User: The target is a bacterial alpha-D-phosphohexomutase alpha/beta/alpha domain-containing protein.

Target sequence: MDQSIFRAYDIRGKYPSQINAETVREVMPTIVKALAMPPKSPKTVVLGHDARLSSPELYEACIEALGKEKGVRVMQAGLITTPMLYFLVNKHKAAGGMVVTASHNPKEYNGLKMVRAGAIPVSGKDVLARMPKNGK

Starting minibinder: QVYPKELYEAAARWQIKLFTDLLDTGKYIKFAGGIDVNAFLEMLLDSLEEMKEEHKGNKEIQKKIEELEKKAKSLMQ

Computed backbone of the complex, before any changes:
């Protein structure tokens, strides 16, 4: 996995060479840890995506990967923007949220913006710091 | 585009309605979360600019987005 995808404010890289469905599956358990969700149940995670060509595939990969996380309930928001993610997380008192987006980057980029409860941003560096450090 | 054009346009109308409701007096402050209200409004304006580009062939959507831009700018301090 290219570790340069873990940025100061998000996870971001070129699709499909750096960010793809396999990347999403590999990082999702660590993202869930980085959300620092309270132990209360259900742990609702708002999930959406932007209009980029690669976003629907990455969004479906997020749904699949989150479905494997115990105690997580996915609220599928579909086509949203970053401020809509903040709104929905706070409106529904969700435990966290993500949107598949690369904002103003060139069209070949994509990524994940992540927030925890209260719509507090989670950085890509926070996720990197929690990635498994198994030697291979 | 991966989805039919009509789906993207329906999503845009839903987003416009949501932002309209959000921008009524005082409500956007409640949903800004832990960030500065002006920073939140700038993110919303950035989203509206992207939506304008995505839907530049749809005059109805363009007009509604322009109305939202004016309202959001009027709320900046």
């Amino acid at each position: 996995m290219d570790q340069s995808i873990f940025r100061a404010y998000d996870i971001r890289g070129k699709y499909p060479s750096q960010i793809n469905a396999e990347t999403v599956r590999e990082v999702m358990p660590t993202i869930v840890k980085a959300l620092a969700m309270p132990p209360k149940s259900p742990k609702t995670v708002v999930l959406g995506h932007d209009a980029r060509l690669s976003s629907p595939e990455l969004y479906e990969a997020c749904i699949e990967a989150l479905g494997k996380e115990k105690g997580v309930r996915v609220m599928q928001a579909g086509l949203i923007t970053t401020p809509m993610l903040y709104f929905l997380v706070n409106k529904h008192k969700a435990a966290g949220g993500m949107v598949v987006t690369a904002s103003h980057n060139p069209k070949e980029y994509n990524g994940l913006k992540m927030v925890r409860a209260g719509a507090i941003p989670v950085s890509g560096k926070d996720v990197l710091a929690r990635m498994p450090k198994n030697g291979k | 585009q991966v989805y039919p054009k009509e789906l993207y346009e329906a999503a845009a109308r839903w987003q416009i309605k949501l932002f309209t409701d959000l921008l009524d007096t005082g409500k956007y402050i409640k949903f800004a979360g832990g960030i500065d209200v002006n920073a939140f409004l700038e993110m919303l304006l950035d989203s509206l600019e992207e939506m304008k580009e995505e839907h530049k062939g749809n005059k109805e959507i363009q007009k509604k987005i322009e109305e939202l831009e004016k309202k959001a700018k009027s709320l900046m301090q």

Reply: All structures and binding changes discussed here are computational predictions, not experimental observations.

User: Binder L22 rests against target F87, and A32 grazes target Y86 and N90. How do L22M and A32R alter recognition?

Reply: Predicted recognition worsens. The binder sits differently, with M22 just brushing target I120 and R32 hydrogen-bonding to the backbone of target P121. That bond may not repay the lost leucine packing.

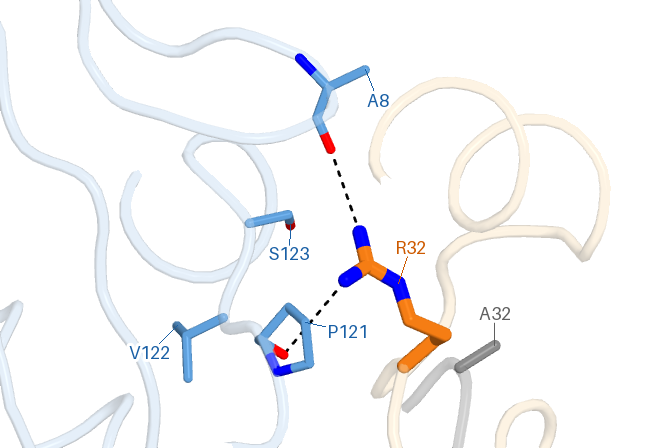
A32R near target A8, P121, V122 and S123, with the old binder overlaid on the new pose (old side chain gray, new orange, target blue). These views use one predicted model apiece and draw its polar contacts as dashes; some don't hold up in repeat predictions, and the text doesn't count them.

User: Binder F31 contacts target F87 and N90, while S47 meets target T81 and P83. Do F31T and S47G strengthen the hold?

Reply: No, modelled binding gets weaker. The variant cannot be placed reliably, but threonine plausibly covers too little of the target's aromatic F87.

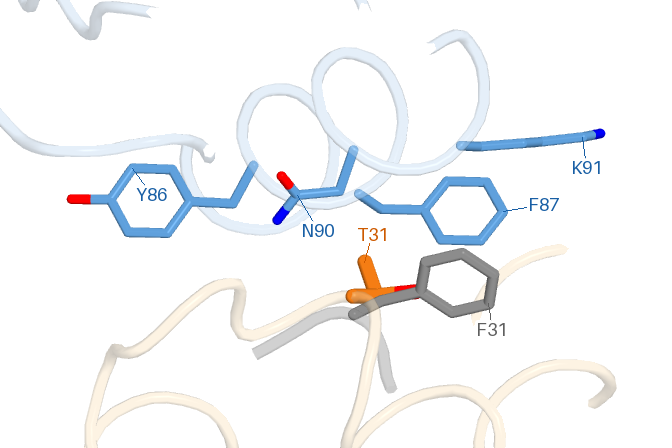
F31T overlaid on the earlier pose, beside target Y86, F87, N90 and K91.

User: Binder Y8 touches target A51 and L79, and E54 also meets A51. True or false: Y8E with E54L would outperform the baseline.

Reply: False, it is predicted to underperform badly. Its placement is uncertain, though replacing a ring with a charge beside nonpolar residues is probably costly.

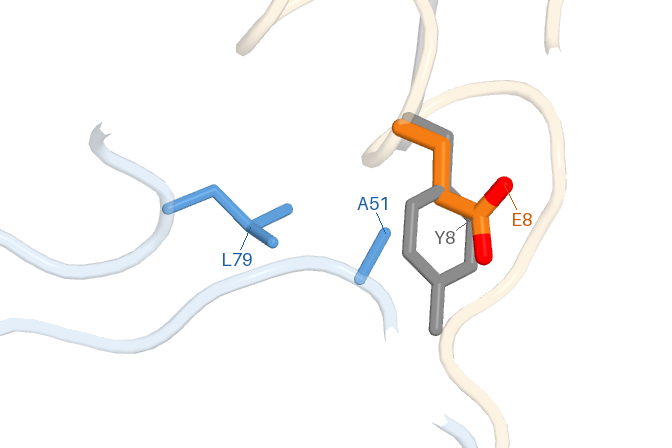
Y8E overlaid on the earlier pose, beside target A51 and L79.

User: Binder A11 lies against target L79, and F40 against target P83 and Y86. How do A11M and F40Y alter recognition?

Reply: Predicted recognition worsens sharply. No dependable arrangement emerges; either larger side chain might crowd the interface.

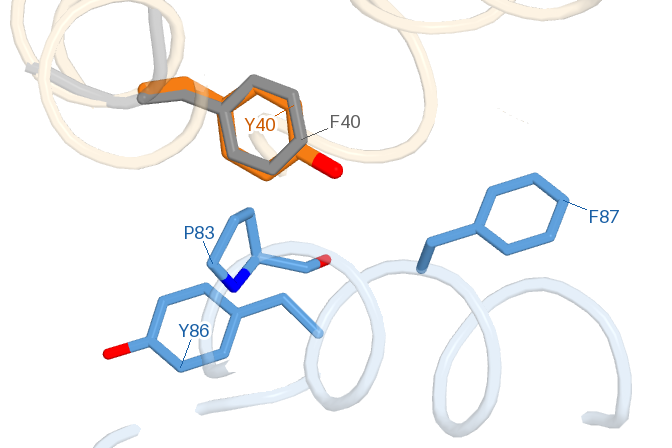
F40Y overlaid on the earlier pose, beside target P83, Y86 and F87.

User: Binder V2 touches target P56, and D46 touches target H104. Do V2L and D46Y tighten the grip?

Reply: No, computed binding gets much weaker. Both add bulk, but without a trustworthy structure the cause is unclear.

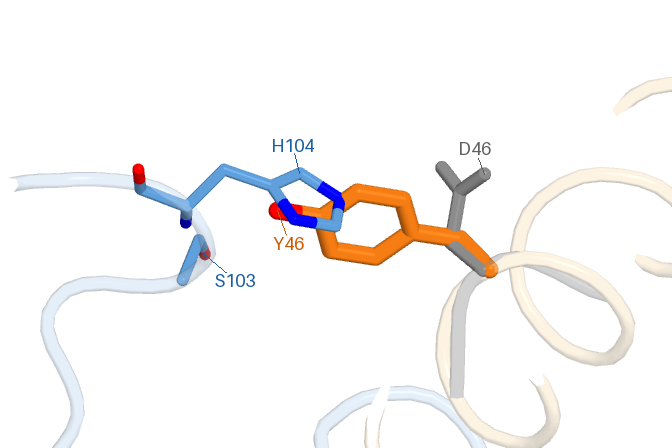
D46Y overlaid on the earlier pose, beside target S103 and H104.

User: True or false: F40A alone, changing the binder ring against target P83 and Y86, would beat the baseline.

Reply: False, it is expected to underperform. Its contacts are unresolved, but alanine probably leaves that hydrophobic patch uncovered.

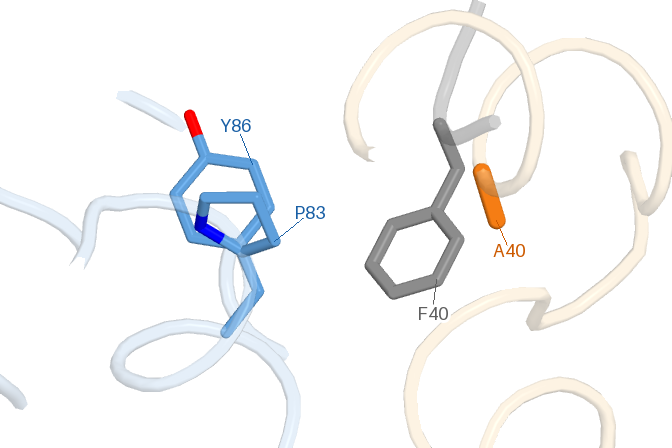
F40A beside target P83 and Y86.

User: How does recognition change when F40Y accompanies S47A, at the binder serine touching target T81 and P83?

Reply: It worsens in the prediction, with no settled placement. Tyrosine's hydroxyl may suit the nonpolar contact poorly, although neither variant containing F40Y isolates it.

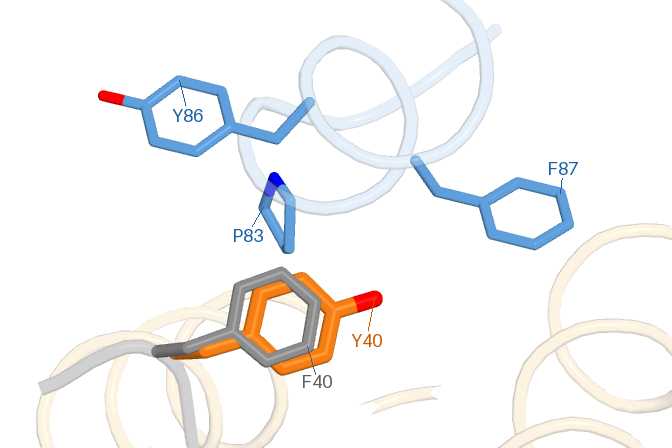
F40Y superimposed on the earlier pose, near target P83, Y86 and F87.

User: Binder A11 meets target L79, and L44 meets target P83. Do A11K and L44G strengthen binding?

Reply: No, predicted binding falls steeply. The geometry is uncertain, but lysine brings charge to a hydrophobic contact, and glycine may cost both packing and helix stability.

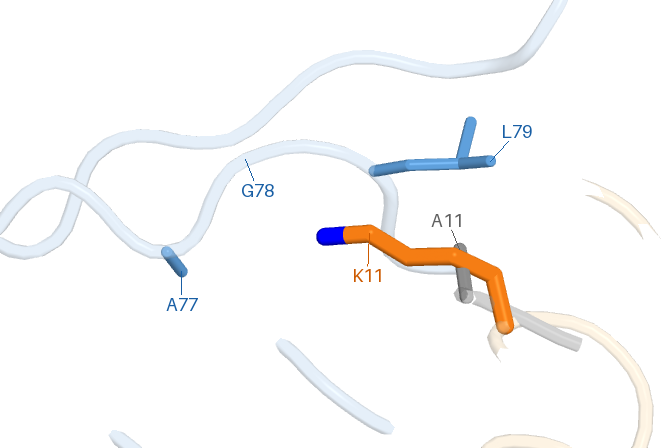
A11K beside target A77, G78 and L79.

User: Binder Y3 sits against target H49 and P56, and E50 against target H104. True or false: Y3S with E50H would outperform the baseline.

Reply: False, it is predicted to fall far short. No reliable complex emerges; losing the ring may unmoor the binder's opening loop.

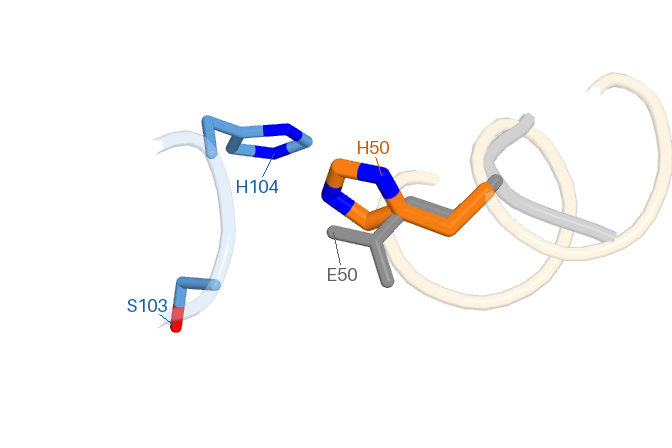
E50H overlaid on the earlier pose, beside target S103 and H104.

User: Binder F31 leans on target F87, and M43 spans target T82, P83 and Y86. How do F31L and M43I alter recognition?

Reply: Modelled recognition worsens. The new contacts are uncertain, but leucine offers less surface, and branched isoleucine may fit less readily than flexible methionine.

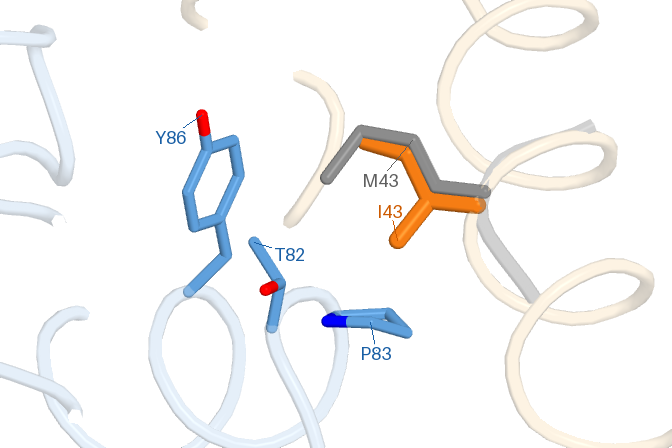
M43I overlaid on the earlier pose, beside target T82, P83 and Y86.

User: D21, in the binder's first helix, has no consistent target contact. Does D21F strengthen the hold?

Reply: Yes, predicted binding strengthens greatly, and this becomes the baseline. F21 also lacks a consistent contact. Elsewhere, binder G34 gains a backbone-to-backbone hydrogen bond with target A119, Q15 gains packing against target T81, and F19 loses target M84. The benefit may be indirect, perhaps through how the binder's helices settle.

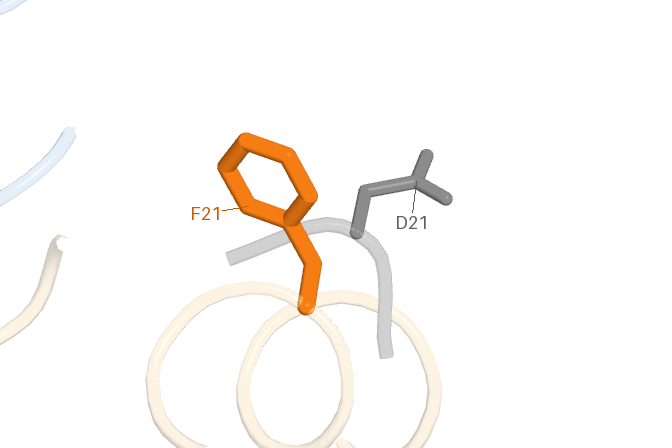
D21F, with no target residue close enough to draw.

User: Binder L18 contacts target M84 and F87, and E54 contacts target A51. True or false: L18I with E54N would outperform the baseline.

Reply: True, it is predicted to bind better, and both substitutions carry forward. I18 keeps both partners, while N54 only grazes A51. Binder W14 adds target L88 and F19 regains M84, though Q15 loses its packing against target T81. A better hydrophobic fit is plausible, but neither substitution can be credited alone.

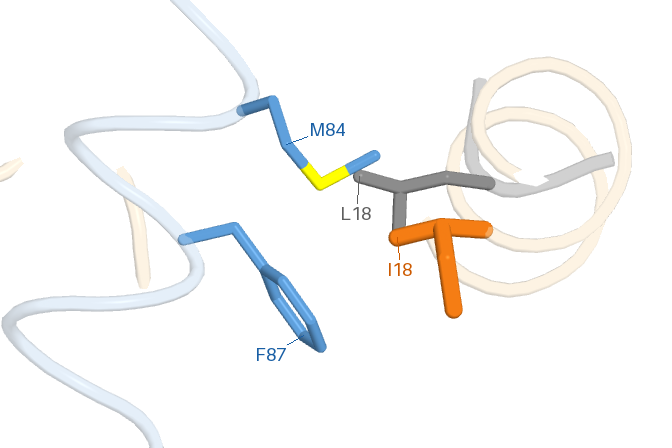
L18I beside target M84 and F87.

User: Binder F40 covers target P83 and Y86, and E50 now touches target S103 and H104. How do F40V and E50N alter recognition?

Reply: Predicted recognition worsens greatly, leaving the placement unclear. Another setback involving F40 suggests that phenylalanine fits particularly well, though E50N may contribute.

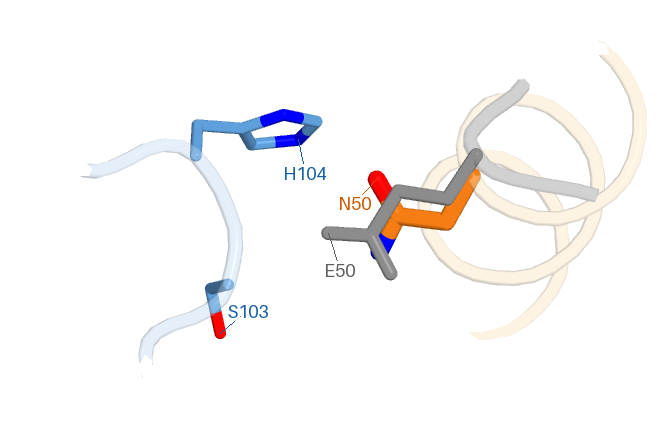
E50N overlaid on the earlier pose, beside target S103 and H104.

User: Binder Q15 touches target I80 and M84 and hydrogen-bonds to target L79 and T81. Binder S47 meets target T81 and P83. Do Q15H and S47G strengthen binding?

Reply: Yes, modelled binding strengthens, and both join the baseline. H15 loses the L79 bond but keeps those to T81, nestling against I80, T81 and M84. G47 only skims T81, and binder F19, L44 and E50 lose target M84, P83 and S103, respectively. These contacts do not clearly explain the gain.

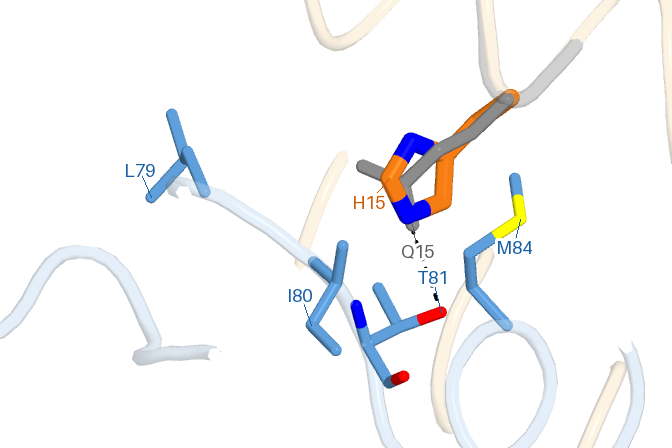
Q15H beside target L79, I80, T81 and M84.

User: True or false: H15M, replacing the binder histidine bonded to target T81, would beat the baseline.

Reply: False, it is expected to underperform. M15 still touches target I80, T81 and M84 but makes no hydrogen bonds, suggesting that packing alone is insufficient. Binder W14 also loses target I80, and G34 its bond to target A119.

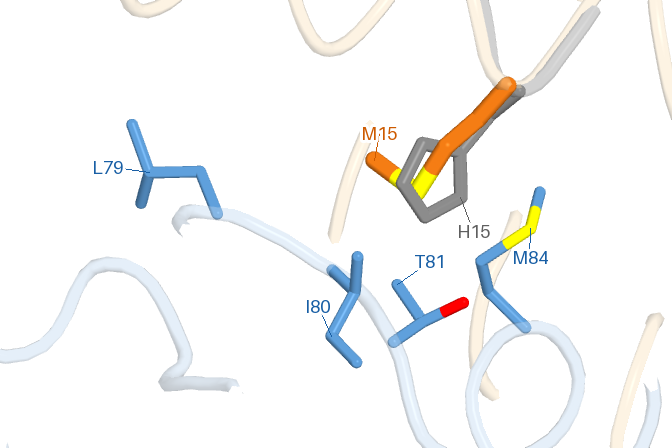
H15M beside target L79, I80, T81 and M84.

User: How does H15Q, restoring the binder's glutamine opposite target T81, alter recognition?

Reply: Predicted recognition is essentially unchanged, so the baseline keeps H15. Q15 bonds to target L79 and T81, and binder F19 and L44 recover their lost contacts, while binder E50 approaches the like-charged target D50. Either hydrogen-bonding residue seems adequate. Since this variant retains G47, the tie points to S47G as the source of the earlier gain.

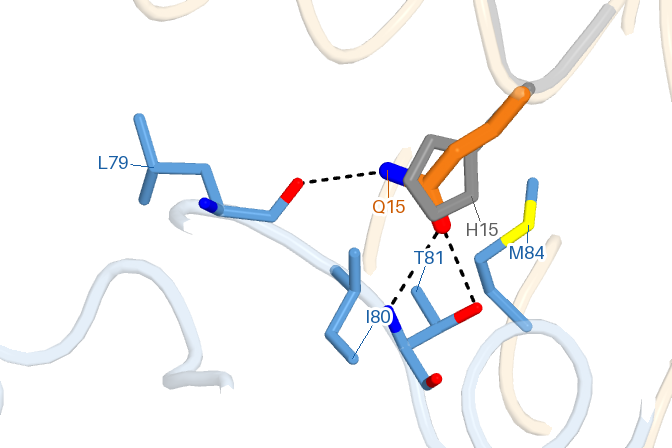
H15Q beside target L79, I80, T81 and M84.

User: Binder Y3 contacts target H49 and P56, and F31 contacts target F87, N90 and K91. Do Y3L and F31L strengthen the hold?

Reply: No, computed binding gets far weaker. L3 merely brushes target H49 and L79, while L31 meets target Y86, F87 and N90. Binder D46 gains target H104, but V2 loses target P56 and G34 its bond to target A119. The rings may position the neighbouring loops in a way leucine cannot.

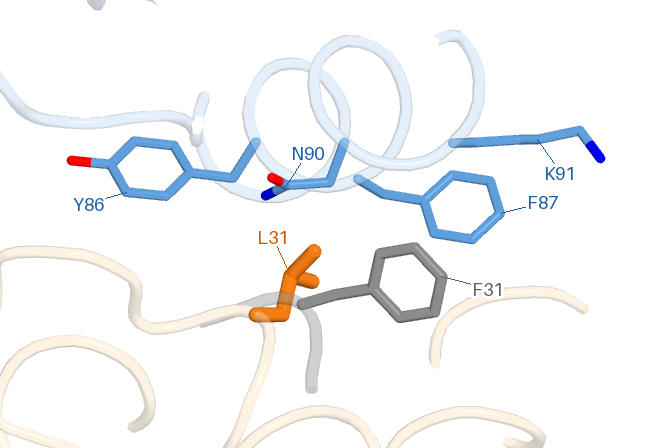
F31L beside target Y86, F87, N90 and K91.

User: Which design comes out best, and what does this target want?

Reply: The best carries Q15H, L18I, D21F, S47G and E54N, and is predicted to bind far better than the start.

Final sequence: QVYPKELYEAAARWHIKIFTFLLDTGKYIKFAGGIDVNAFLEMLLDGLEEMKENHKGNKEIQKKIEELEKKAKSLMQ

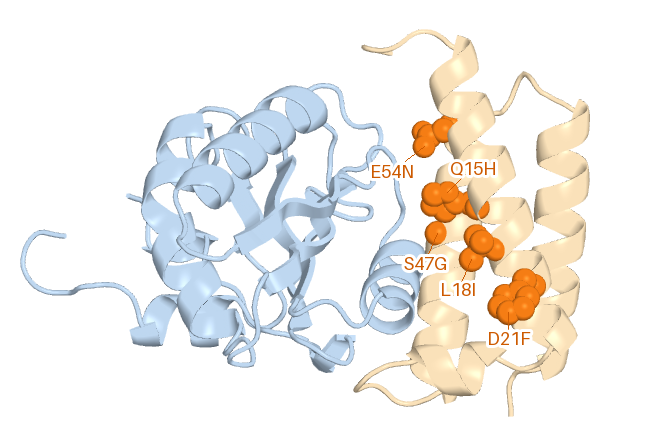
The final complex, with the target pale blue, the binder pale orange and substituted side chains as orange spheres.

The predictions favor hydrophobic coverage of the target helix bearing P83, M84, Y86 and F87, supplied by binder W14, I18, F19, L22, F31, I35, F40 and M43. They also favor histidine or glutamine at binder position 15 for bonding to target T81, and a G34 backbone within reach of target A119. Phenylalanine beats aspartate at binder position 21 despite lacking steady contact, and glycine appears useful at 47.

They disfavor methionine at binder position 15 and shrinking F40. With less certainty, because the substitutions come in pairs, they argue for keeping binder Y3, Y8 and F31 aromatic, keeping A11 small, and avoiding new charges beside target L79.